# Shaping a nanobody against the diol dehydratase-reactivating factor small subunit

The surface this nanobody covers is made mostly of loops, with a few strand and helix residues among them. It belongs to the small subunit of the diol dehydratase-reactivating factor from Klebsiella michiganensis.

Target sequence: MNGNHSAPAIAIAVIDGCDGLWREVLLGIEEEGIPFRLQHHPAGEVVDSAWQAARSSPLLVGIACDRHMLVVHYKNLPASAPLFTLMHHQDSQAHRNTGNNAARLVKGIPFRDLNSEATGEQQDE

Starting nanobody: QLQLVESGGGLVQAGGSMRLSCAASRNANYAYMGWHRQAPGKQRELVAKIAGSLITYADSVKGRFTISRDNTKNTVYLQMNSLKVEDTAVYYCAALAVSDLDLYWGQGTQVTVSS

Every structure and outcome here is computed, and none has experimental confirmation. Numbering runs sequentially along each chain, without an antibody scheme. All changes are to the nanobody, and each design builds on the best so far, called the baseline.

## Design 1: A51M/G52N/S53L

Problem: Is A51M/G52N/S53L, in CDR2, predicted to improve or worsen binding?

Solution: Worsen it, so the start remains the baseline. There, A51 rests against target F84, G52 grazes target F84 and F111, and S53 has no steady partner. The variant cannot be placed reliably. Enlarging three consecutive residues may crowd the loop, but no single change can be blamed.

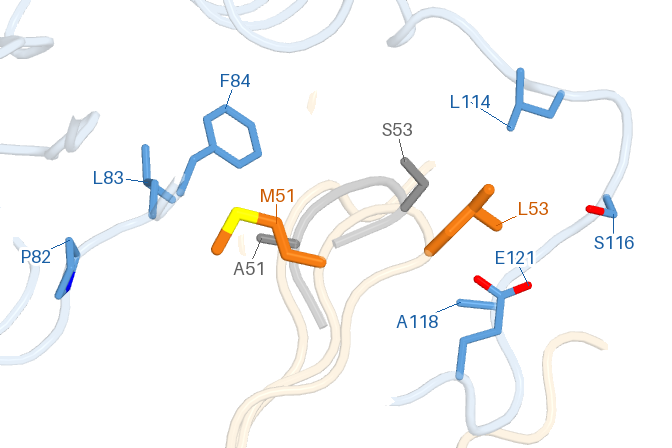
S53L and A51M near target L83, F84 and L114, with old side chains gray, new ones orange and target residues blue. Throughout, dashed lines are the polar contacts of just the one model drawn; the text follows the consensus of the predictions, so the two can differ.

## Design 2: L103Y

Problem: Is the CDR3 variant L103Y a stronger or weaker predicted binder than the baseline?

Solution: Weaker, so leucine stays. L103 lies against target L77 and P78, whereas tyrosine leaves the pose uncertain. This nonpolar patch may suit a compact side chain better than a ring with a hydroxyl.

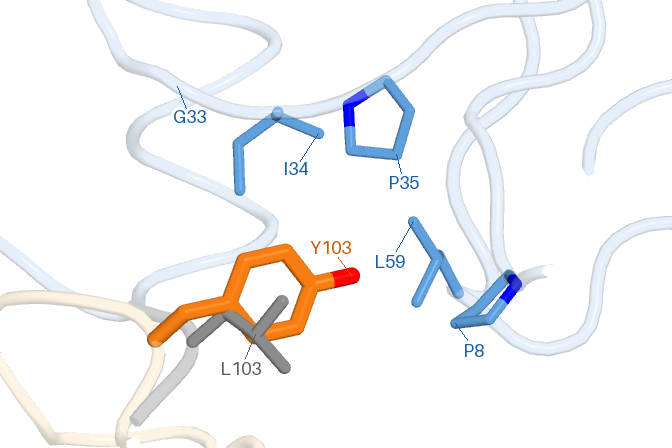
L103Y, with the old binder overlaid on the new pose, near target P8, I34, P35 and L59.

## Design 3: L54T

Problem: Compare the CDR2 variant L54T with the baseline: which is expected to bind more tightly?

Solution: The variant, which becomes the baseline. L54 packs against target F84, while the smaller, more polar threonine only brushes it. The contacts do not explain the gain.

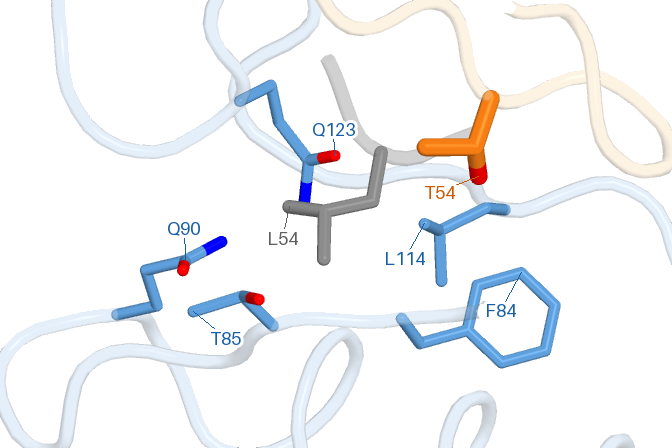
L54T near target F84, T85 and L114.

## Design 4: A51V/T54L/D102E

Problem: Does A51V/T54L/D102E improve or worsen modelled binding?

Solution: Neither; it looks neutral, and the baseline stays. V51 keeps alanine's contacts with target L83 and F84. L54 reaches target L114 and Q123, and binder I55 gains backbone hydrogen bonds to target E121 and Q123. In CDR3, E102 loses aspartate's hydrogen bond to target N76. Gains and losses may cancel.

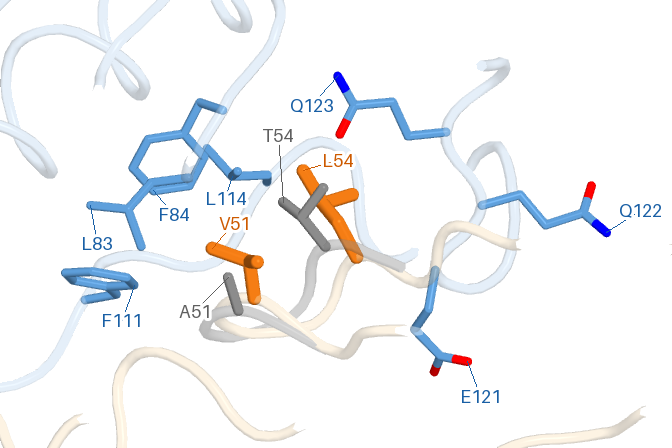
A51V and T54L near target L83, F84, L114 and Q123.

## Design 5: G52L/T54Y/D102S

Problem: Should we expect G52L/T54Y/D102S to be a stronger or weaker binder than the baseline?

Solution: Weaker, and it is dropped. In the baseline, G52 and T54 skim target F111 and F84 respectively, and D102 hydrogen-bonds to target N76. The variant has no dependable pose. Both designs replacing G52 have lost ground, hinting that glycine's small size or flexibility matters, though neither isolates it.

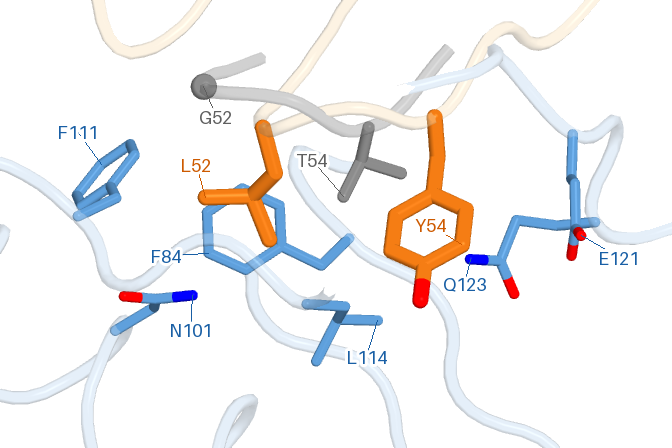
T54Y and G52L near target F84, N101, F111 and L114.

## Design 6: A51L/T56H/L96I

Problem: Which is predicted to bind more tightly, A51L/T56H/L96I or the baseline?

Solution: The baseline, by far. Its A51 meets target L83 and F84, its CDR3 residue L96 meets target Y74, and its T56 makes no lasting contact. Isoleucine branches closer to the backbone and might fit poorly at 96, but without a trustworthy pose the cause stays open.

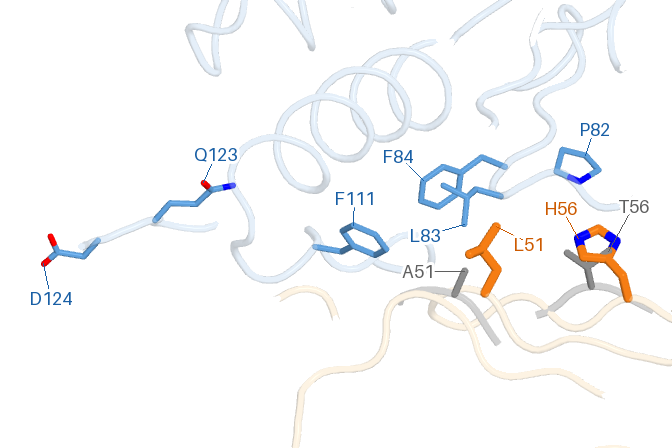
A51L and T56H near target L83, F84, Q123 and D124.

## Design 7: A51M/T56H/L103W

Problem: Can you tell whether A51M/T56H/L103W improves or worsens predicted binding?

Solution: It worsens it greatly and is discarded. The changes replace A51, against target L83 and F84, and L103, against target L77 and P78, and no convincing pose results. Tryptophan may share tyrosine's difficulty at 103, although A51M and T56H also appear in earlier losses.

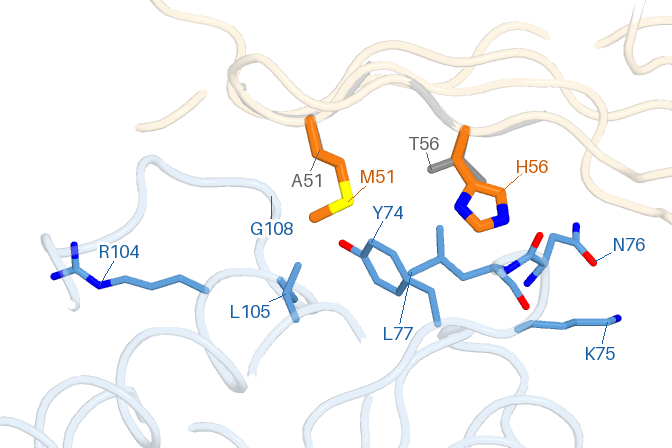
A51M and T56H, with the old binder overlaid on the new pose, near target Y74, N76, L77 and L105.

## Design 8: A51W/S53N/D102L

Problem: Is A51W/S53N/D102L computed to be a stronger or weaker binder than the baseline?

Solution: Stronger, and all three changes carry forward. W51 keeps target L83 and F84 and extends to L105 and F111, its broad ring spanning a hydrophobic cluster. Where S53 grazes target D113 and L114, N53 hydrogen-bonds to the D113 backbone. L102 gives up the bond to target N76 and just brushes Y74.

The pose also shifts: binder L96 gains target L83 and L105, and binder L103 gains a backbone hydrogen bond to target Y74. Fuller packing and new bonds plausibly explain the gain, but the credit cannot be divided.

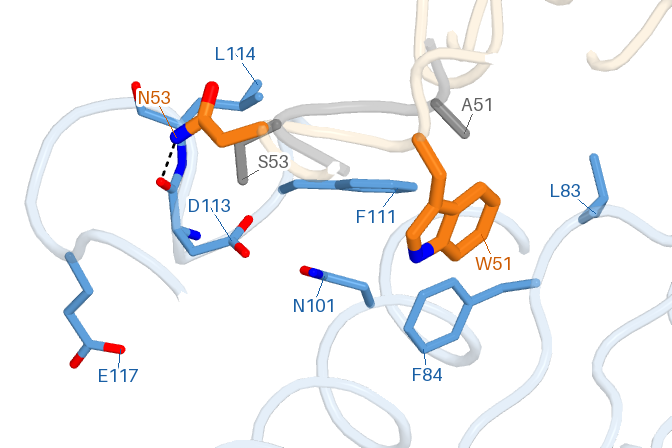
A51W and S53N near target L83, F84, F111 and D113.

## Design 9: Y32W/N53F/L102F

Problem: Compare Y32W/N53F/L102F with the baseline: which has the tighter modelled binding?

Solution: The baseline, by a wide margin. Its Y32, in CDR1, sits against target L77 and L83, and its N53 bonds to the backbone of target D113. Phenylalanine's side chain cannot make that bond, and tryptophan may be too large at 32. Both reasons are tentative, since the variant's placement is unresolved.

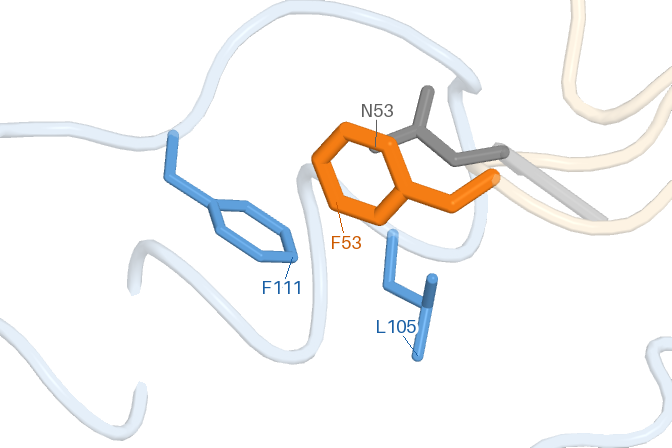
N53F, with the old binder overlaid on the new pose, near target L105 and F111.

## Design 10: A31F/W51V/V98L

Problem: Is A31F/W51V/V98L expected to improve or worsen binding?

Solution: Neither; it comes out about level, and the baseline holds. V51 loses target L105 and F111, but F31 in CDR1 covers both, plus G108 and I109, where alanine meets only F111. Binder position 98 moves from target G108 and I109 to P110 as the pose shifts. One aromatic ring may be standing in for another.

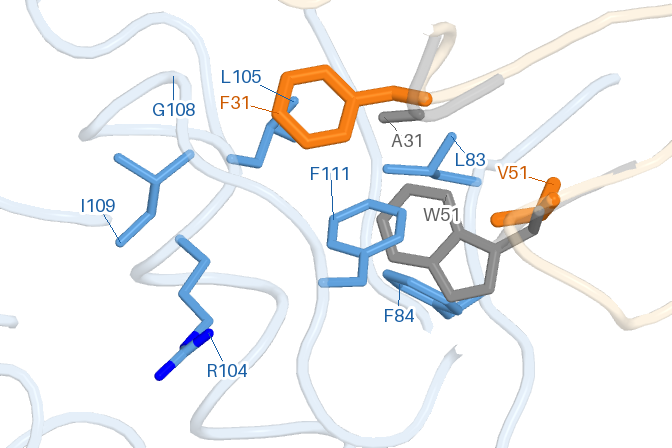
W51V and A31F near target F84, L105, I109 and F111.

## Design 11: N29L/Y57Q/L102V

Problem: Is N29L/Y57Q/L102V a stronger or weaker predicted binder than the baseline?

Solution: Stronger, and it becomes the baseline. In CDR1, L29 rests on target P110 as asparagine does. Q57 grazes target D124, where tyrosine has no steady contact, and V102, like leucine, skims target Y74. A nonpolar partner may suit the proline ring better, but such similar contacts leave the cause unsettled.

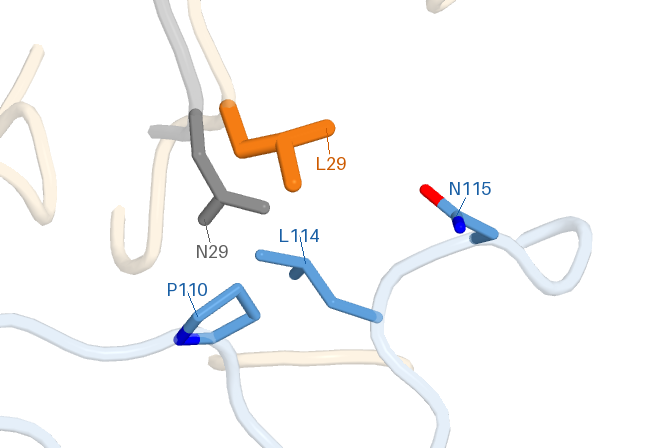
N29L near target P110, L114 and N115.

## Design 12: N53S/V98Q/L101I

Problem: Which should we expect to bind more tightly, N53S/V98Q/L101I or the baseline?

Solution: The baseline, by a long way. Its L101 nestles among target L60, V61, Y74 and L105, with a backbone hydrogen bond to Y74. Its V98 covers target G108 and I109, and its N53 bonds to target D113. Altered branching, added polarity and shorter reach could disturb these respective sites, though no reliable pose shows which matters.

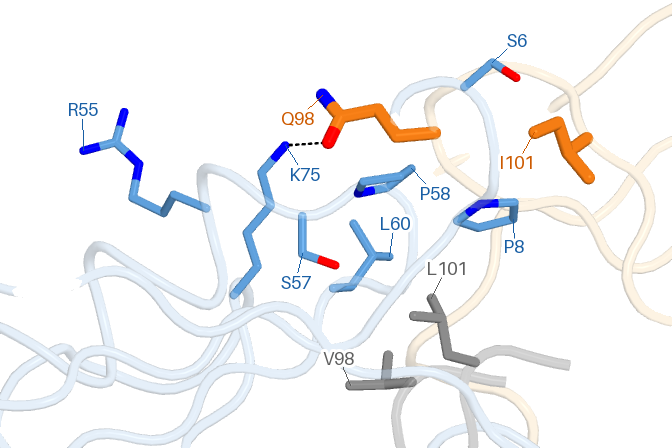
V98Q and L101I, with the old binder overlaid on the new pose, near target P58, L60 and K75.

## Design 13: L29N/W51V/T54S

Problem: Does L29N/W51V/T54S improve or worsen computed binding?

Solution: It worsens it sharply and is set aside. W51 touches target L83, F84, N101, L105 and F111, while valine keeps only F84. N29 scarcely reaches target P110, and S54 trades target F84 for L114. The shifted pose also loses the bond to target D113 and some CDR3 packing. Unlike design 10, this variant has no F31 to compensate, which may explain the difference.

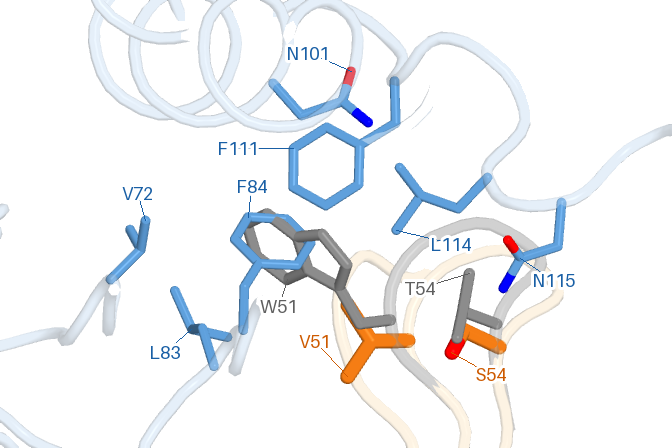
W51V and T54S near target L83, F84, F111 and L114.

## Design 14: N53S/Q57Y/V98W

Problem: Is N53S/Q57Y/V98W modelled as a stronger or weaker binder than the baseline?

Solution: Much weaker, so the baseline stands. The changes replace N53, bonded to target D113, Q57, grazing target D124, and V98, against target G108 and I109. With the new pose uncertain, we can only suspect serine's shorter reach or tryptophan's bulk.

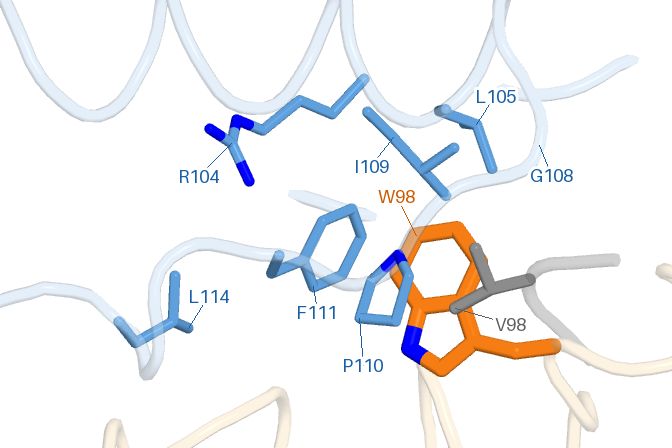
V98W near target G108, I109, P110 and F111.

## Design 15: V98F

Problem: Compare V98F with the baseline: which is predicted to bind more tightly?

Solution: Neither; they look equivalent, and valine stays. F98 keeps target I109, loses G108 and adds P110, F111 and L114. This CDR3 position apparently tolerates a larger nonpolar group, but touching more residues brings no clear benefit.

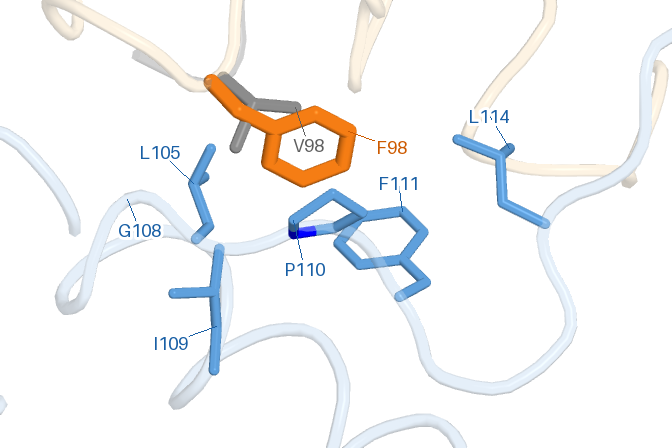
V98F near target I109, P110, F111 and L114.

## What this target wants

Design 11 is the best of the series. It carries N29L/A51W/S53N/L54T/Y57Q/D102V and ranks far above the start, with a moderately confident predicted interface.

Final nanobody: QLQLVESGGGLVQAGGSMRLSCAASRNALYAYMGWHRQAPGKQRELVAKIWGNTITQADSVKGRFTISRDNTKNTVYLQMNSLKVEDTAVYYCAALAVSDLVLYWGQGTQVTVSS

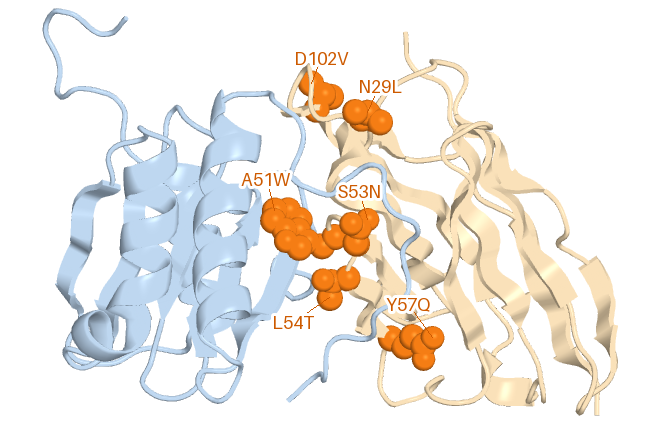
The final complex, with the target pale blue, the binder pale orange and side chains that differ from the start as orange spheres.

The predictions favor a largely hydrophobic interface. In CDR2, they favor tryptophan at 51 across target L83, F84, L105 and F111, asparagine at 53 to bond with the target D113 backbone, and threonine over leucine at 54. Nearby, binder K49 bonds to the backbone of target P82 and L83.

In CDR3, they favor leucines at 96, 101 and 103 around target Y74, and a nonpolar residue such as valine or phenylalanine at 98. In CDR1, L29 and A31 cover target P110 and F111, and Y32 covers target L77 and L83. Framework W105 rests on target P78.

The predictions argue against tyrosine at 103. Less certainly, because these changes come in groups, they disfavor tryptophan at 32, 98 or 103, isoleucine at 96 or 101, glutamine at 98, replacing G52 or N53, and shrinking W51 without another ring to cover its patch.